# Designing a Minibinder Against a Bacterial Cupin

The target is a cupin type-2 domain-containing protein from an unclassified member of the Bacillota. Cupins are built around a small β-barrel. The binder is a 90-residue helical minibinder, and this post follows mutations made to it one round at a time.

All structures here are computed models, and the effects of the mutations were likewise calculated from modelled interfaces, not measured in an experiment. Whether any of these designs really binds is unknown.

Target sequence: MAEIETKPASLFRRFDPHAYRWDGVELEEYKLHQGQHPGEGWKDITRQVVAGRHGEPCAFRVRYFEVGPGGHSSLEKHEHIHIVMTLRGKGRVIIGDDVFETQPFDVMYVPPMTPHQFVNDGDEPFGFVCVVDADRDRPQPLSPEELARLKANPATAAVMRA

Starting binder sequence: SEIERRLRKFIRDTRDLLQDLKDFIAEYYEGDITDENYELFRKLRRRMLRINKEAYLIRGAIERNPEARELLRRSRKLMNKIARKYLSSI

A model of the two together, with the target as the first chain:
Amino acid sequence: MAEIETKPASLFRRFDPHAYRWDGVELEEYKLHQGQHPGEGWKDITRQVVAGRHGEPCAFRVRYFEVGPGGHSSLEKHEHIHIVMTLRGKGRVIIGDDVFETQPFDVMYVPPMTPHQFVNDGDEPFGFVCVVDADRDRPQPLSPEELARLKANPATAAVMRA
Amino acid sequence: SEIERRLRKFIRDTRDLLQDLKDFIAEYYEGDITDENYELFRKLRRRMLRINKEAYLIRGAIERNPEARELLRRSRKLMNKIARKYLSSI
Repeated sequence: MAEIETKPASLFRRFDPHAYRWDGVELEEYKLHQGQHPGEGWKDITRQVVAGRHGEPCAFRVRYFEVGPGGHSSLEKHEHIHIVMTLRGKGRVIIGDDVFETQPFDVMYVPPMTPHQFVNDGDEPFGFVCVVDADRDRPQPLSPEELARLKANPATAAVMRA
Repeated sequence: SEIERRLRKFIRDTRDLLQDLKDFIAEYYEGDITDENYELFRKLRRRMLRINKEAYLIRGAIERNPEARELLRRSRKLMNKIARKYLSSI
């Protein structure tokens, strides 16, 4: 597939609901490197950076993530926040000490330094759009104390993945 | 004119950024991501964001200047290459 890196960002990107793709946006793996550090476990996620990577003069990025059946994001925390809207399927999300079951058009807010993980226990794709700062800190693994707290909480323990 | 001054500054700033992106790749791209080089990456990215904003504001002048267009294209390409690695989990 030819890549056009020098063009200004498109004013309009058509969505293909059959392929679940935005025109001119690369489909990528969630991480380019396998989890080599504590807290980096993830499974079966792809990413499409829909806005903020194509020369747009904005302070944020808009990204679409799709979690395949049985997949999950890393269990992590960081200073930058997430604003998330579910677009496809259903999933379960850990935010702090709470678990939320989400479906299309639900909106979630992940505050600074709040443990979070997106999990697909179902048999259909779970997809969401996520807005983050363009200039943001690296994710951090949870402390031993935070992990113990989530494991001791029946709600989060049932959902969390490593 | 003011537009001419902004275009000259844009070319200078973008040329400087392009060189710094090349230097960053040469020194750090193949190695591990550390707190120190991640902070250097963030500084480069903030510069790229400012350049992208100016590029929009003076887009007519840039469109008419082949050097400005090429510097912008190359800087974006290298910035995206670095960011693909450095932001792969964020």

The site combines strand residues of the target, including Arg47, Arg61, Arg63, Phe65, Phe118 and Phe128, with loops on either side. One loop carries Glu26, Glu28 and Lys31. Another, near the end of the chain, runs through Asp135, Arg136, Asp137 and Arg138. Positive, negative and greasy patches therefore lie close together.

In the starting model, helix 2 of the binder faces the late loop. Its Asp35 pairs with target Arg138, its Arg42 and Arg46 pair with target Asp135, and its Tyr38 side chain hydrogen-bonds to the backbone of target Arg136. On helix 3, binder Arg84 pairs with target Glu26.

Each mutant was compared with the baseline, the best design so far. A mutant that ranked better became the new baseline; otherwise its mutations were dropped.

## R73E

Arg73 sits on helix 3 of the binder and had no steady contact with the target. The mutation swapped its positive charge for a negative one.

The mutant ranked about the same, so the baseline stayed as it was. Glu73 rested against target Thr6, a small neutral residue that offers a charged side chain no partner for a salt bridge, which may be why little changed.

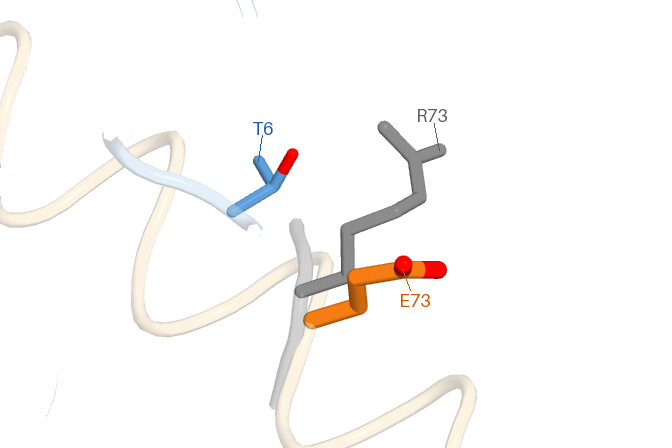
Close-up of R73E on the binder, with target Thr6; the old side chain is gray, the new one orange and the target blue. The close-ups each come from a single predicted structure, whose polar contacts are dashed; the discussion ignores those that don't recur across predictions.

## A83E

Ala83, also on helix 3, came only marginally close to target Arg61. Glutamate is longer and negatively charged.

This mutant ranked better and became the new baseline. Glu83 formed a salt bridge with target Arg61 and lay against target Arg53. Opposite charges probably account for much of the gain, although the whole pose shifted too, and contacts changed elsewhere.

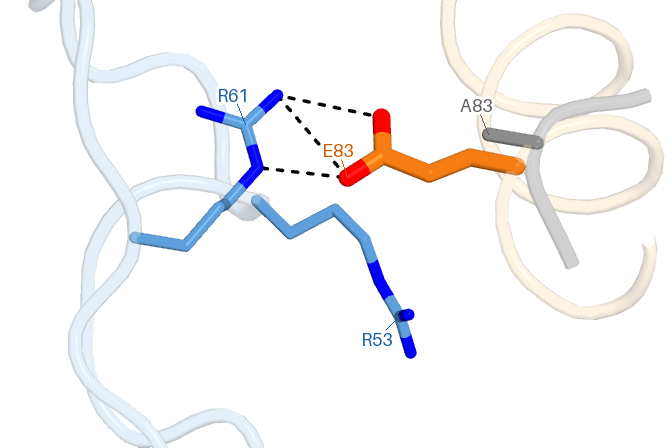
Close-up of A83E, with target Arg53 and Arg61.

## E83Q

The next mutation kept almost the same shape at position 83 but removed the charge. In the baseline, Glu83 paired with target Arg61 and touched target Arg53.

Binding was predicted to be strongly impaired, and the mutation was discarded. Gln83 kept only a marginal contact with Arg61, and binder Arg84 lost its contact with target Glu28. Since the two side chains are so similar in size, the missing negative charge is the likeliest cause.

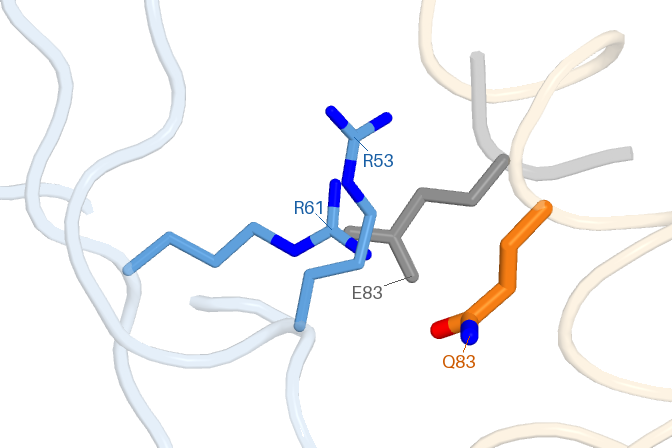
Close-up of E83Q, with target Arg53 and Arg61.

## R69N + R84E

Two helix 3 arginines changed together. Arg69 lay against target Thr6. Arg84 paired with target Glu26 and touched Glu28, though it also sat near the like charge of target Arg53.

The double mutant ranked worse, leaving the baseline in place. Asn69 hardly reached Thr6, while Glu84 lost the salt bridge and now sat near Glu28, negative beside negative. That repulsion is a plausible reason, but the pair doesn't show how much each mutation contributed.

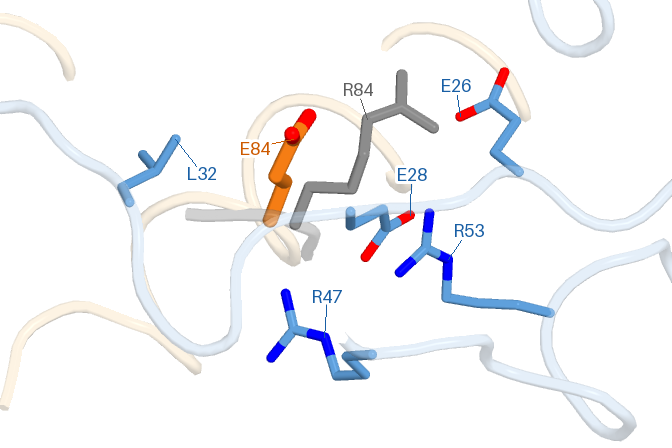
Close-up of R84E, with target Glu26, Glu28, Leu32, Arg47 and Arg53.

## R46A

Arg46 on helix 2 formed a salt bridge with target Asp135. Alanine cut the side chain back to a stub.

The mutation was predicted to be neutral, and it was not carried forward. Ala46 had no steady contact, but neighbouring binder Arg45 now paired with Asp135. That substitute positive charge may have covered the loss.

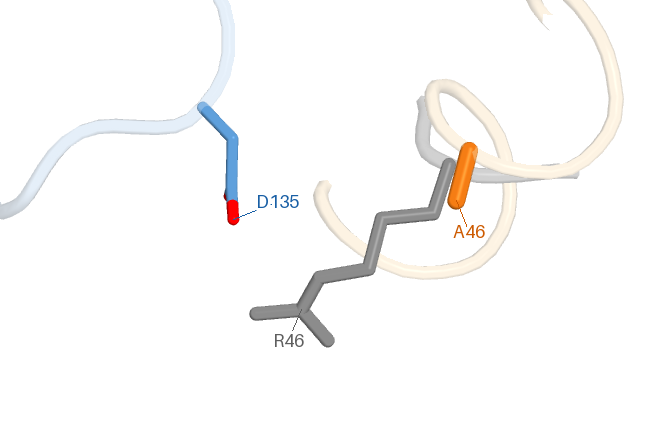
Close-up of R46A, with target Asp135.

## E83R + I90Y

This mutant reversed the charge at position 83, where Glu83 paired with target Arg61. It also changed Ile90, at the binder's C-terminus, which nestled among target Tyr30, Phe65, Ser73, Phe118 and Phe128 while its backbone hydrogen-bonded to target His82.

It ranked far worse, and the baseline was retained. The model could not place either new side chain reliably, so there are no contacts to interpret. Arg83 would bring a positive charge towards Arg61, and Tyr90 is bulkier than isoleucine; either could have hurt.

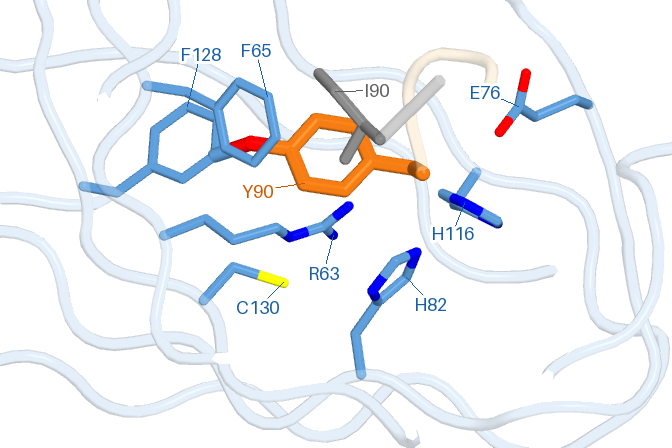
Close-up of I90Y, with target Arg63, Phe65, Glu76, His82, His116, Phe128 and Cys130.

## D35E + R42M

Both mutations fell on helix 2. Asp35 paired with target Arg138, while Arg42 paired with target Asp135 and touched target Arg136.

The prediction was a large loss of binding, so neither mutation was kept. Glu35, with the same charge on a longer side chain, made only a fringe contact with Arg138. Met42 still touched Asp135 but, being uncharged, could not form a salt bridge. Binder Arg45 did pair with Asp135, evidently without rescuing the design. The two effects cannot be separated.

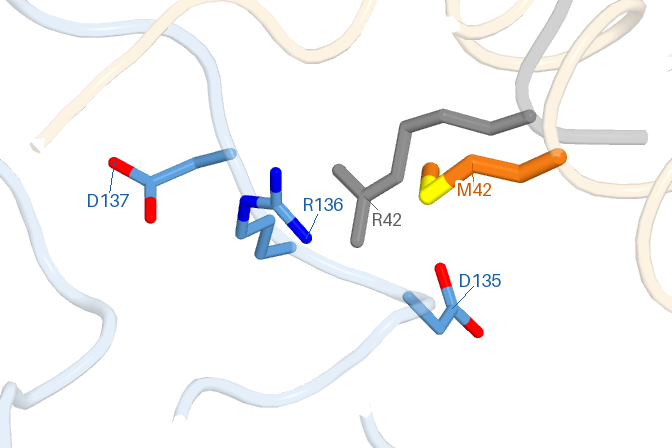
Close-up of R42M, with target Asp135, Arg136 and Asp137.

## L49R + S89T

Leu49 on helix 2 covered target Pro57, Cys58 and Ala59. Ser89, near the C-terminus, touched target Pro139, and its backbone hydrogen-bonded to target Arg63.

Together the mutations ranked worse, and the baseline did not change. Arg49 still covered the same three residues and added a side-chain hydrogen bond to the backbone of Pro57; Thr89 kept the contacts of Ser89. The local contacts therefore don't explain the drop. One possibility is that a charged side chain suits this largely nonpolar patch less well.

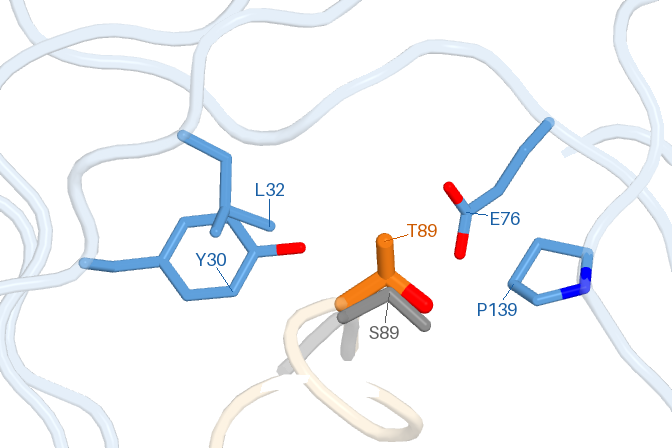
Close-up of S89T, with target Tyr30, Leu32, Glu76 and Pro139.

## R42Y + L49Q

Here Arg42, the partner of target Asp135, became an aromatic residue, and Leu49, resting on target Pro57, Cys58 and Ala59, became a polar one.

The mutant was predicted to bind less well than the baseline, which stayed in place. Tyr42 touched Asp135 and hydrogen-bonded to the backbone of target Arg136, but without a positive charge it could not replace the salt bridge. Gln49 kept only Pro57. Either loss may matter.

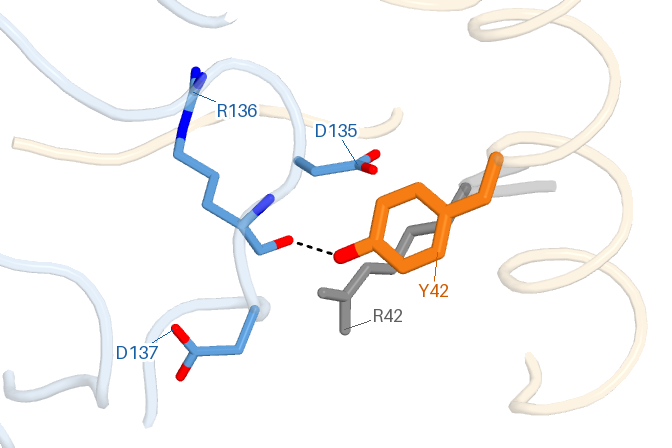
Close-up of R42Y, with target Asp135, Arg136 and Asp137.

## Y38K

Tyr38 lies in the middle of the helix 2 contact. Its side chain hydrogen-bonded to the backbone of target Arg136 and lay over target Asp137 and Arg138.

Lysine here was predicted to be strongly deleterious, and the baseline kept its tyrosine. The new side chain could not be placed with confidence, so the cause is uncertain. Losing the aromatic ring and adding a positive charge near Arg136 and Arg138 are reasonable suspects.

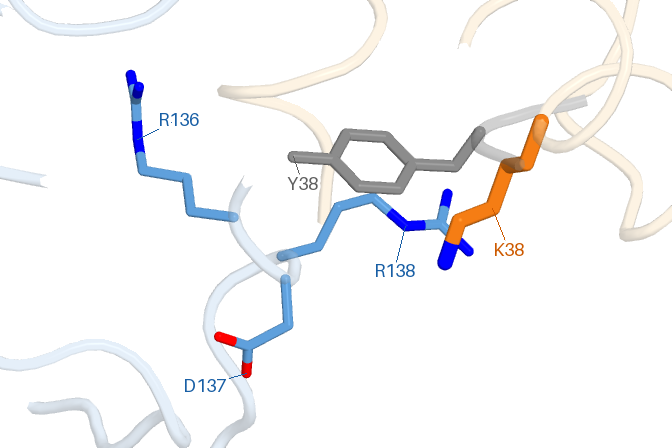
Close-up of Y38K, with target Arg136, Asp137 and Arg138.

## R46K

Position 46 came up again, this time with its positive charge preserved. Arg46 paired with target Asp135.

The mutant ranked about level with the baseline, which was left unchanged. Lys46 kept the salt bridge to Asp135, as expected from a side chain of the same charge.

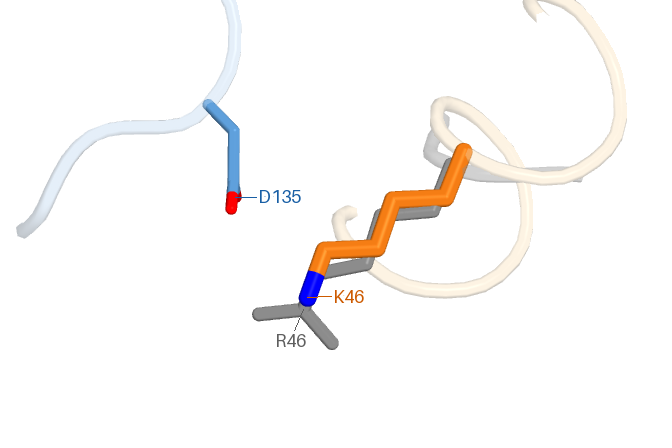
Close-up of R46K, with target Asp135.

## R84E + S88Y

Arg84 paired with target Glu26 and touched Glu28. Ser88, in the C-terminal loop, touched target Lys31.

The pair ranked worse and was set aside. Glu84 found new salt bridges with target Arg47 and Arg53 but again sat close to Glu28. Tyr88 still touched Lys31, while binder Ser89 lost its backbone hydrogen bond to target Arg63. Like charges near Glu28 may be part of the problem, though the larger Tyr88 could also contribute.

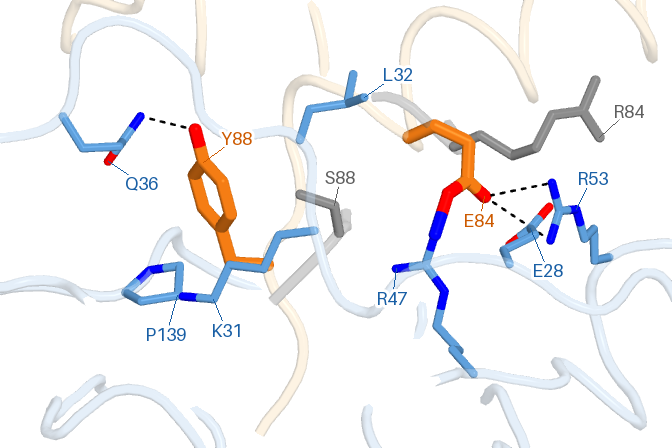
Close-up of R84E and S88Y, with target Glu28, Lys31, Leu32, Gln36, Arg47, Arg53 and Pro139.

## L49N + R69Q

Leu49 covered target Pro57, Cys58 and Ala59, and Arg69 touched target Thr6. Both gave way to neutral polar residues.

Binding was predicted to be impaired, and the baseline carried on unaltered. Asn49 kept Pro57 and gained a side-chain hydrogen bond to the backbone of Cys58, but lost Ala59; Gln69 had no steady contact. The smaller, more polar side chain at position 49 probably covers the nonpolar patch less well, though R69Q may share the blame.

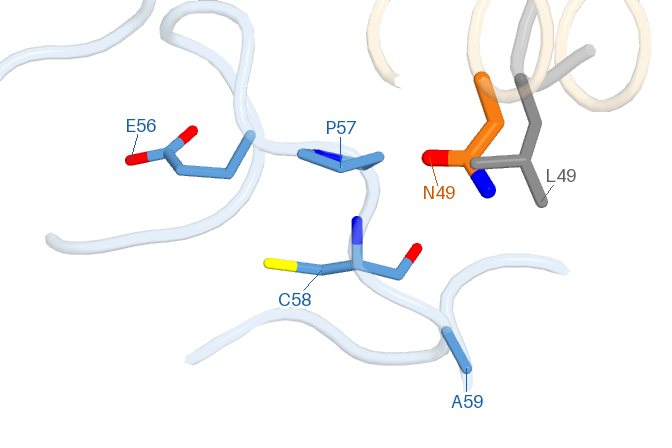
Close-up of L49N, with target Glu56, Pro57, Cys58 and Ala59.

## R73E + L87D

R73E returned, now joined by a change just beyond helix 3. In this baseline Arg73 touched target Glu5. Leu87 lay against target Arg136, and its backbone hydrogen-bonded to target Arg47.

The mutant ranked far better, and both mutations entered the baseline. Asp87 kept the backbone hydrogen bond and formed salt bridges with target Arg47, Arg63 and Arg136. A negative charge among three arginines is the likely source of the gain. Glu73 had no steady contact, and R73E alone had been neutral in the starting design, but L87D was never tested by itself.

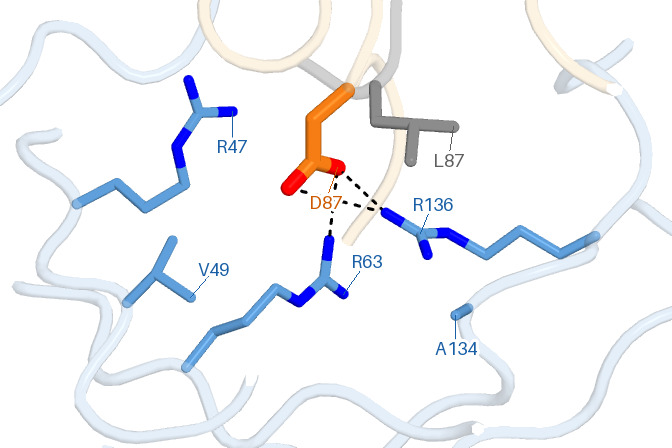
Close-up of L87D, with target Arg47, Val49, Arg63, Ala134 and Arg136.

## R46N + R64Y

Arg46 still paired with target Asp135, while Arg64, further along helix 2, had no steady contact with the target.

The combination was predicted to be neutral, so the baseline remained. Asn46 hydrogen-bonded to Asp135, binder Arg45 formed a salt bridge with the same residue, and Tyr64 touched nothing steadily. The support from Arg45 again offers a plausible explanation.

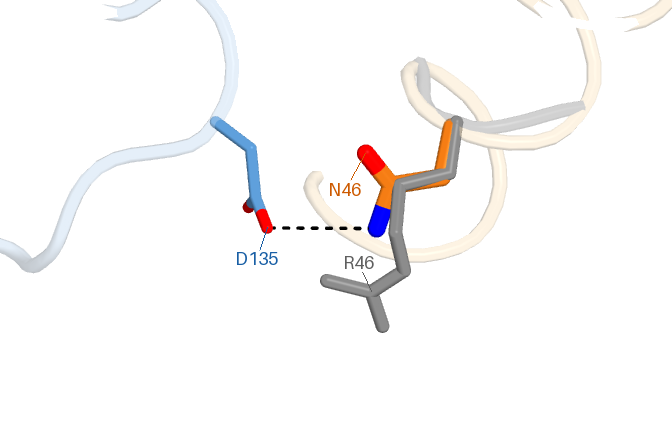
Close-up of R46N, with target Asp135.

## R46M + I90E

Arg46 kept its salt bridge with target Asp135. Ile90 sat among target Tyr30, Ile45, Phe65, Phe118 and Phe128, with backbone hydrogen bonds to Glu76, His82 and His116.

This mutant ranked worse and was not adopted. Met46 still touched Asp135. Glu90 paired with target Arg63 and hydrogen-bonded to His80, but lost the aromatic surroundings and sat near the like charge of Glu76. A charged group is a poor match for a greasy pocket, which probably matters most here, although R46M was not tested alone.

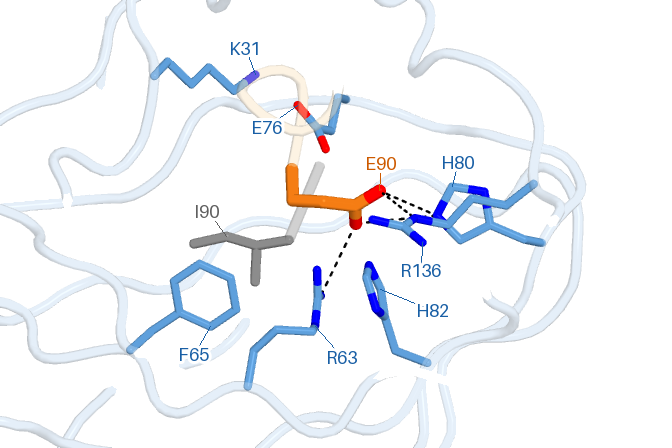
Close-up of I90E, with target Lys31, Arg63, Phe65, Glu76, His80, His82 and Arg136.

## A61H + S88N

Ala61 on helix 2 had no steady contact with the target. Ser88 met target Lys31 through a backbone hydrogen bond.

The mutant ranked about the same, and the baseline was kept. His61 remained without a steady contact. Asn88 preserved the backbone hydrogen bond and touched Lys31 and Pro139, with no clear benefit.

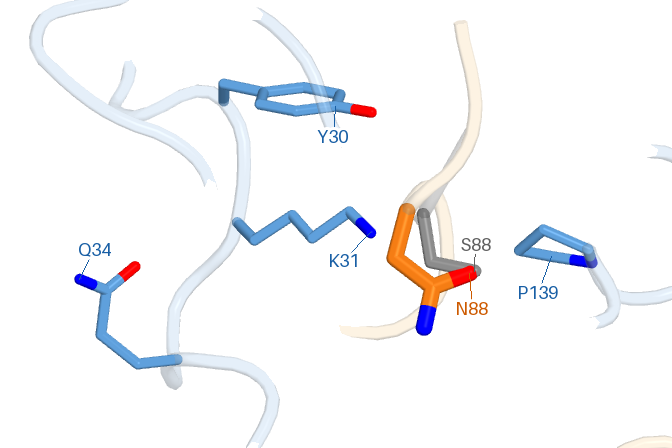
Close-up of S88N, with target Tyr30, Lys31, Gln34 and Pro139.

## A61S

Ala61 changed once more, this time alone and to a small polar residue.

The effect was again predicted to be neutral, and the mutation was not taken up. Ser61 made no steady contact either, as might be expected of a position facing away from the target.

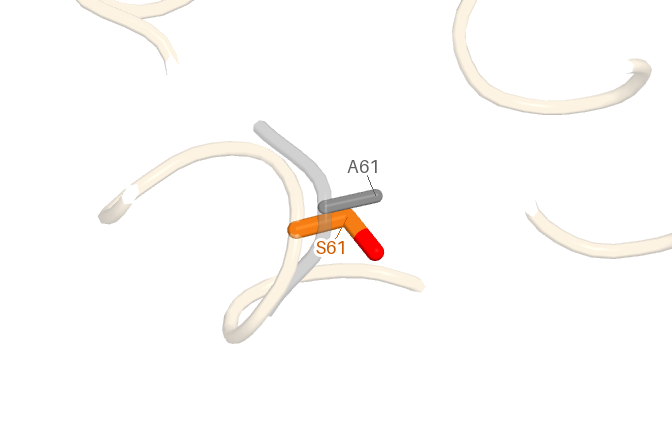
Close-up of A61S, where no target residue is close enough to be drawn.

## The best design

The best design overall carries A83E, R73E and L87D. It ranked far better than the starting binder, and its interface was modelled with confidence.

Final binder sequence: SEIERRLRKFIRDTRDLLQDLKDFIAEYYEGDITDENYELFRKLRRRMLRINKEAYLIRGAIERNPEARELLERSRKLMNKIERKYDSSI

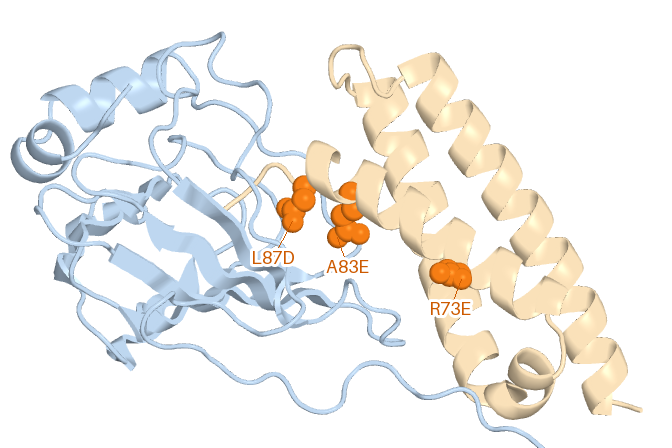
The whole final complex, with the target pale blue, the binder pale orange and the side chains that differ from the start shown as orange spheres.

## What this target wants from a binder

The predictions favor negative charge facing the target's strand arginines. Position 83 gives the clearest lesson: glutamate ranked above both alanine and glutamine, so charge appears to matter as well as size. Aspartate at 87, amid Arg47, Arg63 and Arg136, came with the largest gain, though alongside R73E.

Near target Glu26 and Glu28 the preference flips. Arginine at 84 suits them, and both mutants carrying glutamate there ranked worse, each with a second mutation.

On helix 2, Tyr38 looks important, and lysine is best avoided there. Arg42 also seems worth keeping for its salt bridge with target Asp135, and Asp35 for its pairing with Arg138, but these positions were changed only in combinations. Position 46 is more forgiving: alanine and lysine were neutral alone, as was asparagine alongside R64Y.

Two places call for greasy side chains. Leucine at 49 suits the patch around target Pro57, and arginine, glutamine and asparagine all appeared in mutants that ranked worse. Isoleucine at 90 fits the pocket lined by Phe65, Phe118 and Phe128, where tyrosine and glutamate fared no better. Every one of those mutants carried a second change, so the advice is probable rather than proven.

Positions 61 and 73 made little difference in the models, which leaves them free for other design needs.